Target, a MaoC-like domain-containing protein from Pseudomonadota: MKNLPLYFEDFKIGMSIKTQPKKITKEEIINFAKSYDPQSFHIDEEEAKKGPFKRLVSSGFMTLGKSFTQFFETGVIEGTGMGAWGIDELRWTKPVYPEDILVTQVEILEKKISSKNPSRGTVRSHQTVFNQNNEIVMTWISNFMIKTKVSS

Starting design, a 92-residue minibinder: SEMAELAEKILALVEKIAEAHPDDREKVRIAIGLSFTLEVVRAGLPLPSRRSIDYLKDQAAELAKGSADGPALLREVAALAAIYDAEERRRQ

This is the structural model for those sequences.
């Protein structure tokens, strides 16, 4: 079955999606942190050993970016996504380390069509991020805008 | 696991029904959504909430309408839901 991008009408409350796994590398952790979260425990392994996590750990902002990338790579919003107006209830619940393998599970919570512009609607989804031990490392809610079939 | 095995059977029925009705756009779209959700169960991940069971039951009912394999689909989804309900009770 071909995975066409999904339109607003195709998302149903309770629908769930599992992403492909992604490995987090040490190089990615360090490179991201140098630009966007330059705390020593995200950049320098020796300083991280002295820090609160006792080893190098991913920036939570990097983990968020990976989770979104996992969702995008499913193809479900490619060509129909119109951006997002917010993220709710982001929680970093466990550290993420080099070589961890992450999977994001997405559940559709709510959807609302724009009454002023029926060519688009908002889909609210809950994301749970698991590591290779099936432990939850992050949860977040996305509010993304998506085209309807009427506009296309 | 028992749920994962049922998910595989249900996936096969969903695909068979969609292939039997290739010009029914609604059935094809329903099948895509069901397939995404059943893959979660087949992979052994916990379903995020009871909303997903309700979704599976509701959408399977829509897919089954007018389909020769509809009764089999509903039977297997009911079996999956029963296992989920039993597991939920054990946690309480």

The site takes in the target's N-terminal residues, Asp10, Lys149, a loop around Val76, and strands bearing Gly14 to Lys18, Gln105 and Glu107. The binder meets it mainly through helices 2 and 3 and the loop between them. All structures and binding changes here are computed, not measured. Each mutant is built on the baseline, the best design so far, and its swaps are kept only if it improves on that design.

## Mutant 1

Leucine goes in place of Ile32, which rests against target Met1 from helix 2. The swap essentially leaves predicted binding as it was. Leucine touches target Asn3 instead, and its similar size and hydrophobicity probably make it an even trade.

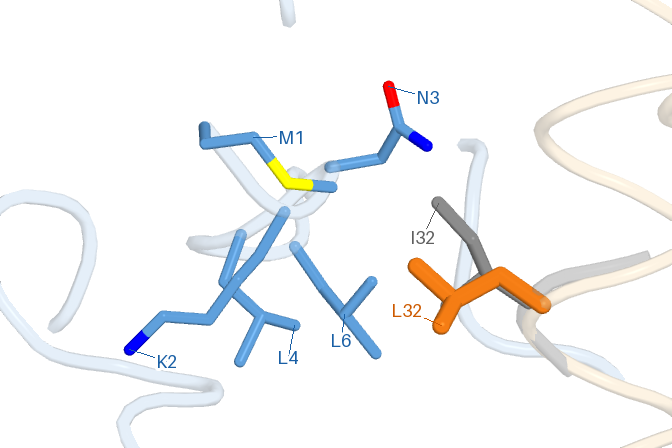
Leucine in place of Ile32 near target Met1 and Asn3, with the old side chain gray, the new one orange and target residues blue. Throughout, dashed lines are the polar contacts of just the one model drawn; only those that persist from model to model count as bonds in the text.

## Mutant 2

This mutant has aspartate in place of Glu26, tyrosine in place of Phe36 and glutamate in place of Gln59. Glu26 makes no lasting contact, Phe36 lies on target Met15, Ile17 and Val76, and Gln59 touches target Lys12. Given these swaps, the mutant is expected to surpass the baseline in binding, and it takes over.

Asp26 and Glu59 form salt bridges with target Lys149 and Lys12, respectively. Tyr36 stays on Ile17 and Val76 and adds a hydrogen bond to the target's Thr74 backbone. Each is a plausible gain, but none is tested alone.

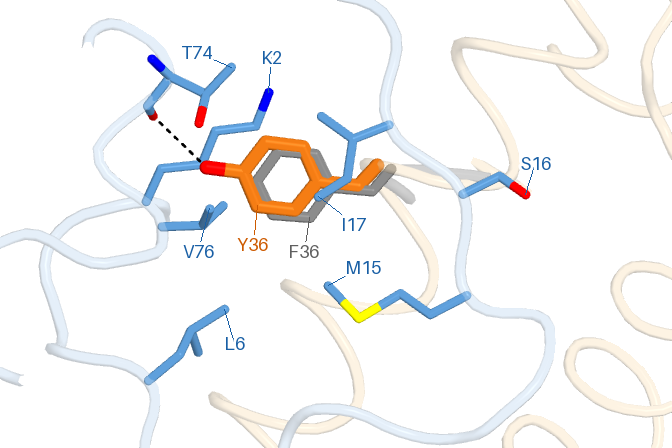
Tyrosine in place of Phe36, with target Met15, Ile17, Thr74 and Val76.

## Mutant 3

Tryptophan goes in place of Arg29 in helix 2. The arginine lies along target Leu4, Leu6 and Tyr7, hydrogen-bonds to the Pro5 backbone and pairs with Asp10. The predicted effect is a much looser hold. Tryptophan still touches Leu6 and Asp10, but both polar links disappear, as does the salt bridge from binder Asp26. A rigid, neutral ring apparently cannot replace arginine's reach and charge.

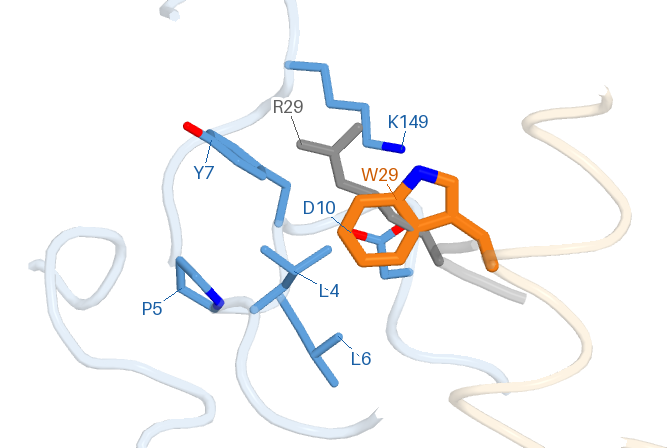
Tryptophan in place of Arg29, with target Leu4 to Tyr7, Asp10 and Lys149.

## Mutant 4

The swaps are leucine in place of Glu15, glycine in place of Ile32 and aspartate in place of Tyr55. On the target, Glu15 grazes Met1, Ile32 now covers Met1, Leu4 and Leu6, and Tyr55 lies over Lys12, Gly14 and Met15. With these swaps, the binder is predicted to bind far worse. No reliable docking emerges. Removing two large packing side chains is a likely cause, and glycine may also weaken helix 2.

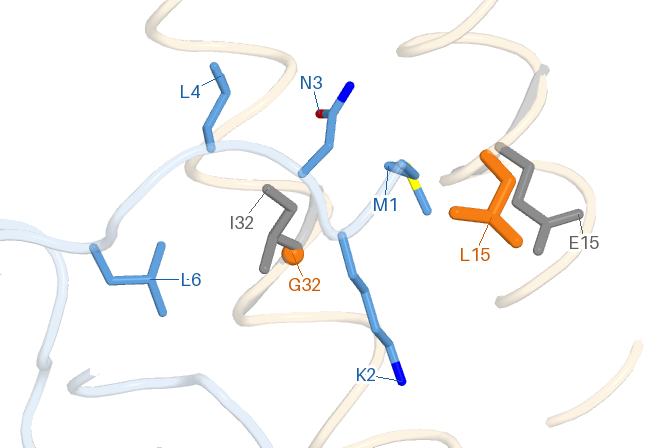
Glycine in place of Ile32 and leucine in place of Glu15, overlaid on the baseline's pose near target Met1, Leu4 and Leu6.

## Mutant 5

Proline goes in place of Ala18, phenylalanine in place of Ile32 and histidine in place of Tyr36. Ala18 only brushes target Met1, while the other two occupy the hydrophobic patches described above. The mutant's modelled grip loosens sharply. Phe32 keeps isoleucine's partners and adds target Val76, but His36 retains only target Ile17. Proline may also distort helix 1, so the cause cannot be assigned to one swap.

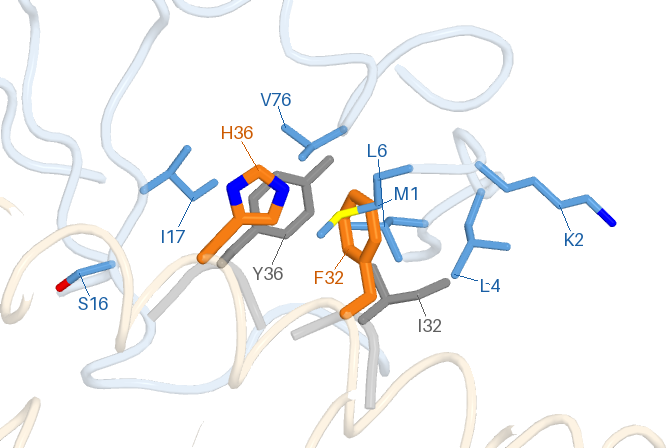
Phenylalanine in place of Ile32 and histidine in place of Tyr36, with target Leu4, Leu6, Ile17 and Val76.

## Mutant 6

Proline goes in place of Leu45, a loop residue leaning on target Lys18. Relative to the baseline, this mutant is predicted to bind better, and it is carried forward. Pro45 hardly reaches Lys18, although binder Ala18 settles onto target Met1. The contacts offer little explanation; proline may stiffen the loop in a useful shape.

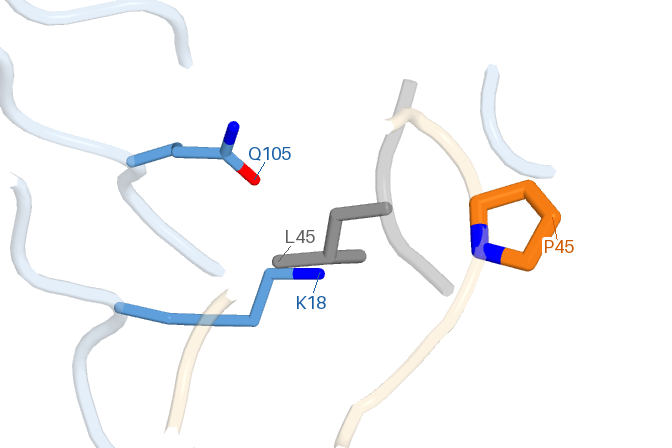
Proline in place of Leu45, with target Lys18 and Gln105.

## Mutant 7

This mutant has glutamate in place of Arg25, serine in place of Ala43 and glutamine in place of Ser52. On the target, Arg25 touches Leu4, Ala43 touches Lys18, and Ser52 hydrogen-bonds to Ser16 and the Gly14 backbone. Together the swaps leave computed binding about unchanged. Glu25 stays on Leu4, Ser43 draws back from Lys18, and Gln52 loses the Gly14 bond while reaching Glu107. Opposing effects may cancel.

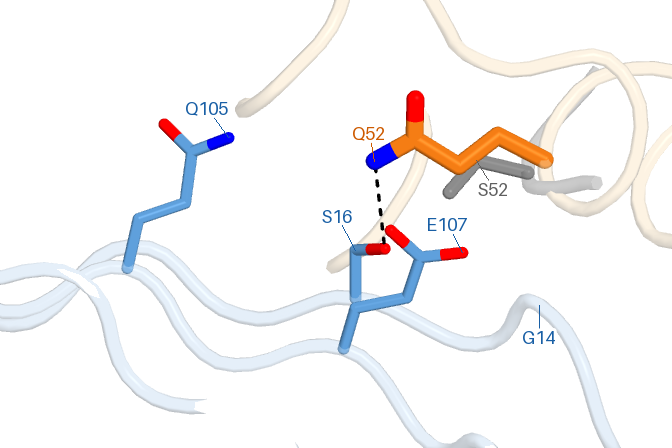
Glutamine in place of Ser52, with target Gly14, Ser16 and Glu107.

## Mutant 8

Arginine goes in place of Ile30, a helix 2 residue with no persistent target contact. The mutant is expected to fall far short of the baseline in binding. Arg30 puts positive charge near target Lys12. Repulsion is a likely reason, and the isoleucine may also have supported the binder's fold.

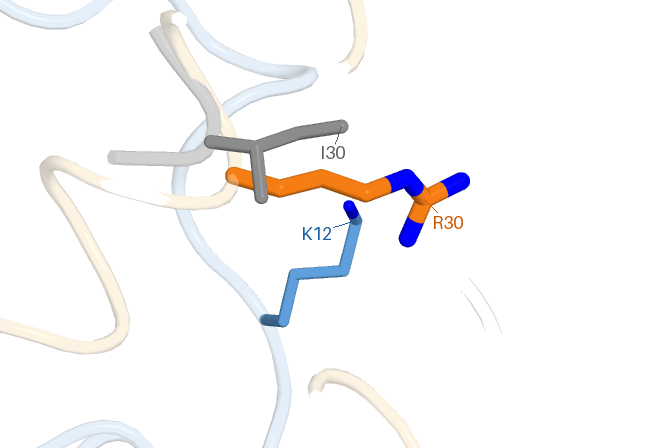
Arginine in place of Ile30, with target Lys12.

## Mutant 9

Glutamine in place of Ser52, the helix 3 partner of target Gly14 and Ser16, now appears alone. The predicted hold is looser. Gln52 keeps the Ser16 hydrogen bond and touches target Glu107, but again loses Gly14. The short serine seems better suited to bonding with both strand residues.

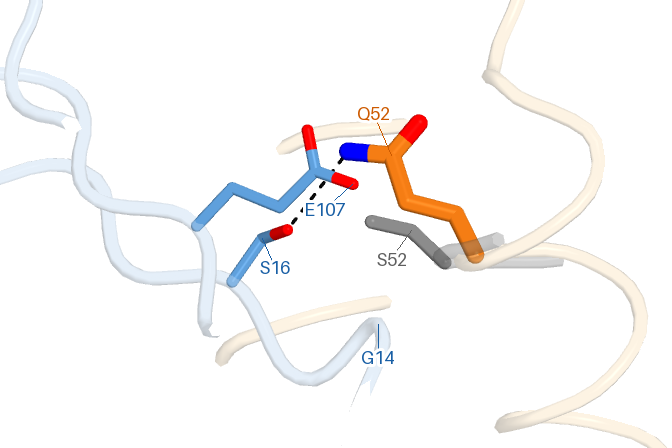
Glutamine in place of Ser52, with target Gly14, Ser16 and Glu107.

## Mutant 10

Alanine goes in place of the binder's Leu6, which sits in helix 1, away from the target. If this swap is made, the binder is expected to bind about equally well. Alanine makes no target contact either, which probably explains the tolerance.

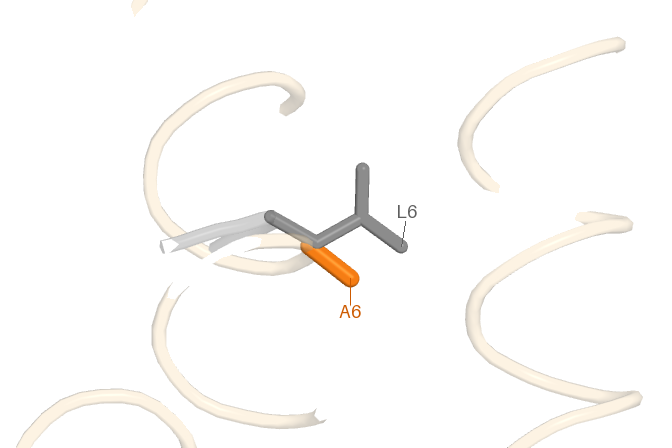
Alanine in place of binder Leu6, with no target residue near enough to draw.

## Mutant 11

Phenylalanine goes in place of Ala43, which meets target Lys18 at the end of helix 2. The mutant's predicted grip loosens. Phe43 hydrogen-bonds to Lys18 through its backbone, but binder Ala18 and Arg25 lose touch with the target's N-terminal segment. The bulky ring may shift how the binder sits.

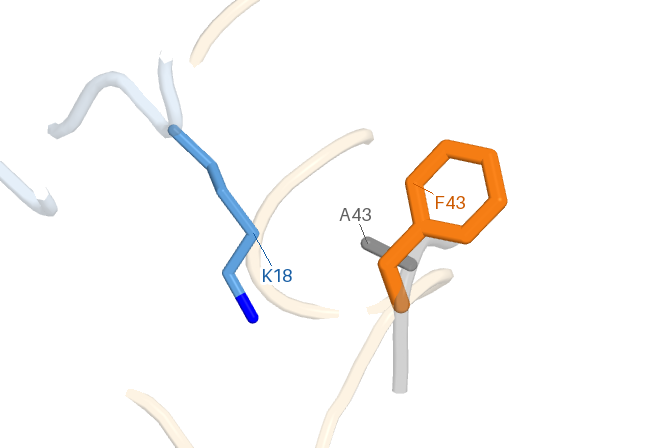
Phenylalanine in place of Ala43, with target Lys18.

## Mutant 12

Glutamate goes in place of Arg25, which touches target Leu4 from the start of helix 2. Relative to the baseline, the mutant is predicted to bind better, and it becomes the new baseline. Glu25 keeps that contact, and binder Glu19 gains a hydrogen bond to the target's Met1 backbone. Negative charge may suit this lysine-bearing surface, although Glu25 forms no salt bridge. This gain may have offset the cost of Gln52 in mutant 7.

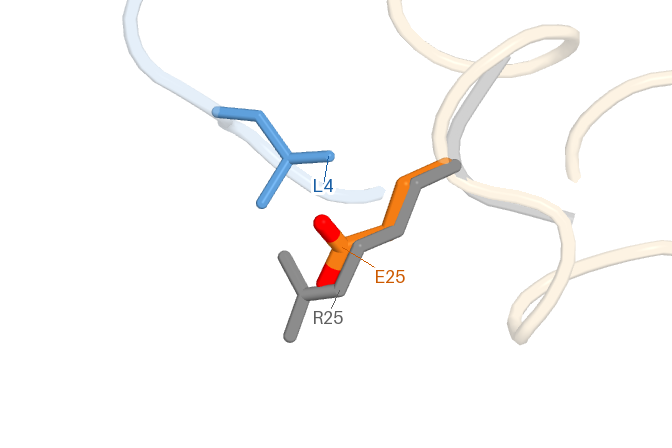
Glutamate in place of Arg25, with target Leu4.

## Mutant 13

Valine goes in place of Glu15, which skims target Met1 from helix 1. The swap makes essentially no difference to modelled binding. Valine is just as marginal a contact, so this position probably contributes little.

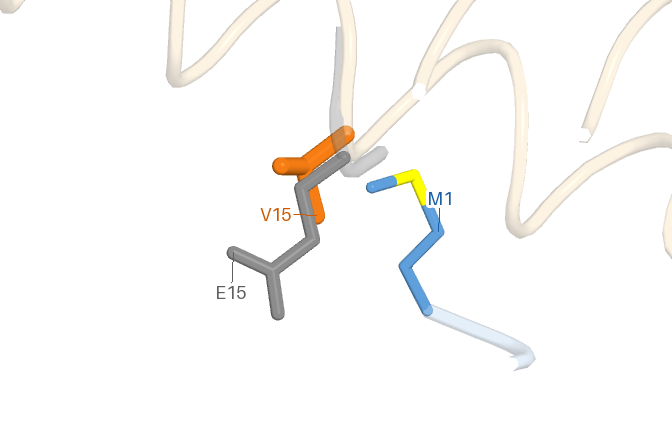
Valine in place of Glu15, with target Met1.

## Mutant 14

Histidine goes in place of Arg29, which spans target Leu4 to Asp10. Given this swap, predicted binding falls far below the baseline's. His29 hydrogen-bonds to target Asp10 and Lys149 but gives up the salt bridge and the contacts from Leu4 to Tyr7. As with tryptophan, length and charge both seem to be missed.

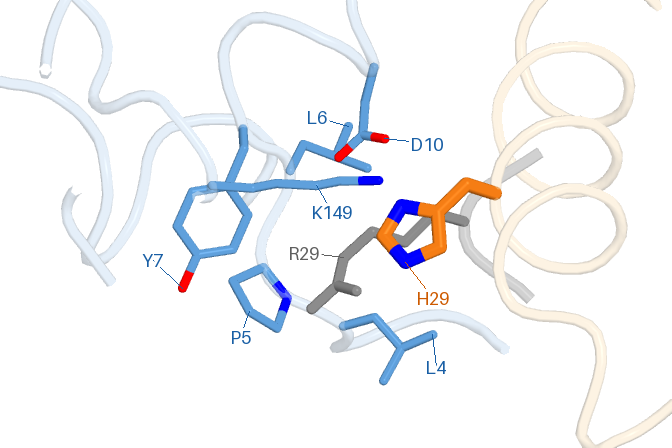
Histidine in place of Arg29, with target Leu4 to Tyr7, Asp10 and Lys149.

## Mutant 15

The swaps are phenylalanine in place of Arg29, leucine in place of Tyr36 and asparagine in place of Thr37. Arg29 pairs with target Asp10, Tyr36 now bonds to the target's Thr74 and Val76 backbone, and Thr37 bonds to its Ser16 backbone. The computed hold is much looser, with no dependable pose. Losing arginine might suffice, judging from earlier mutants, but the swaps cannot be separated.

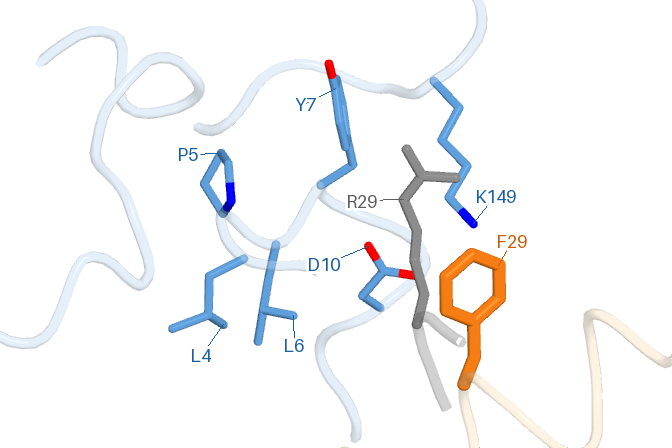
Phenylalanine in place of Arg29, with target Leu4 to Tyr7, Asp10 and Lys149.

## Mutant 16

Lysine goes in place of Thr37, whose backbone and side chain both hydrogen-bond to the target's Ser16 backbone. With this swap, the binder is expected to bind far worse. No convincing complex is found. The close approach to the strand probably needs threonine's compact shape and hydroxyl, which neither lysine nor the earlier asparagine supplies.

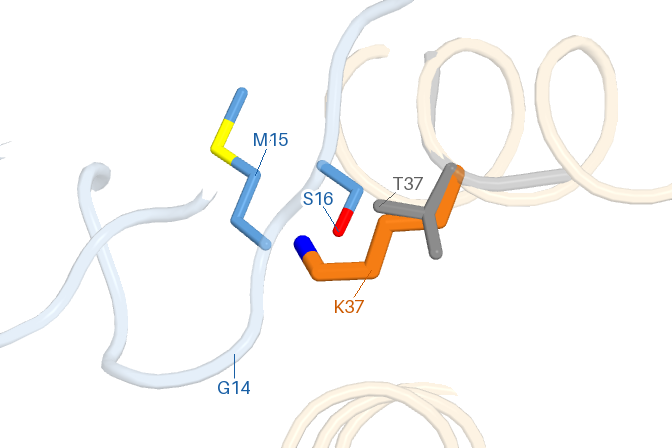
Lysine in place of Thr37, overlaid on the baseline's pose beside target Gly14, Met15 and Ser16.

## Mutant 17

Glutamate goes in place of Ala31, which sits against target Met1 in helix 2. The predicted grip loosens greatly. Glu31 finds no stable partner, and binder Ala18, Glu19 and Glu25 lose their contacts with the target's N-terminal segment. A larger, charged group probably displaces Met1 from a nonpolar resting place.

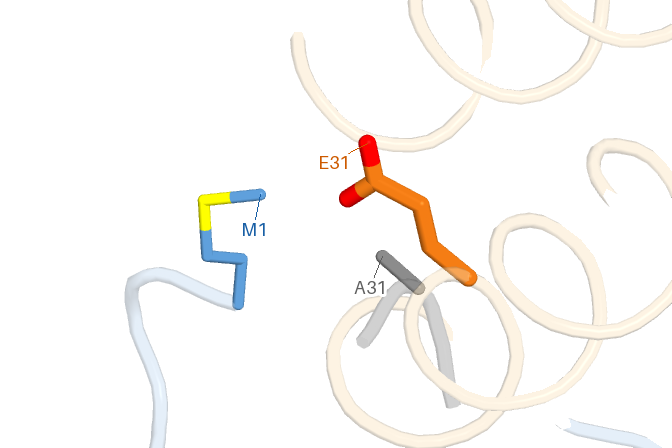
Glutamate in place of Ala31, with target Met1.

## What the target favors

The best design is mutant 12, which carries Glu25, Asp26, Tyr36, Pro45 and Glu59 and is predicted to bind far better than the starting design.

Final sequence: SEMAELAEKILALVEKIAEAHPDDEDKVRIAIGLSYTLEVVRAGPPLPSRRSIDYLKDEAAELAKGSADGPALLREVAALAAIYDAEERRRQ

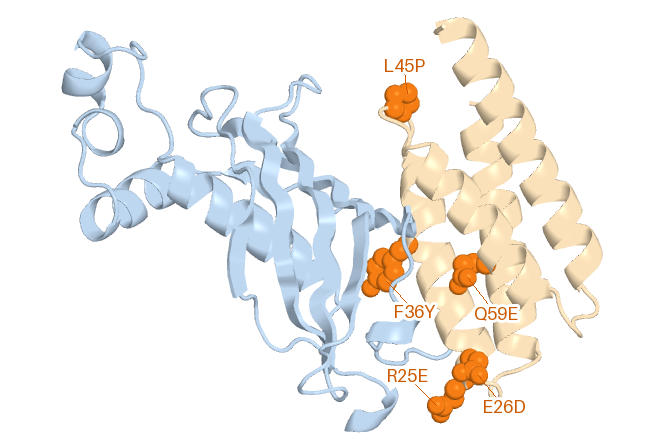
The final complex, with the target pale blue, the binder pale orange and side chains that differ from the start as orange spheres.

The predictions favor an interface built on helix 2. Binder position 29 wants arginine, long enough to lie along target Leu4 to Tyr7 and charged to pair with Asp10. Threonine at 37 and serine at 52 supply short hydroxyl side chains for the target's Gly14 to Ser16 strand. Alanine suits positions 31 and 43, and position 32 accepts isoleucine or leucine. Tyrosines at 36 and 55 cover the target around Met15, although neither is varied alone.

Glutamate at 25 and proline at 45 each improve predicted binding. Acidic residues at 26 and 59, facing target Lys149 and Lys12, are favored as a set with Tyr36. Binder positions 6 and 15 tolerate the swaps tried. The predictions argue against rings at 29, positive charge at 30, glutamate at 31, and long or bulky side chains at 37, 43 and 52.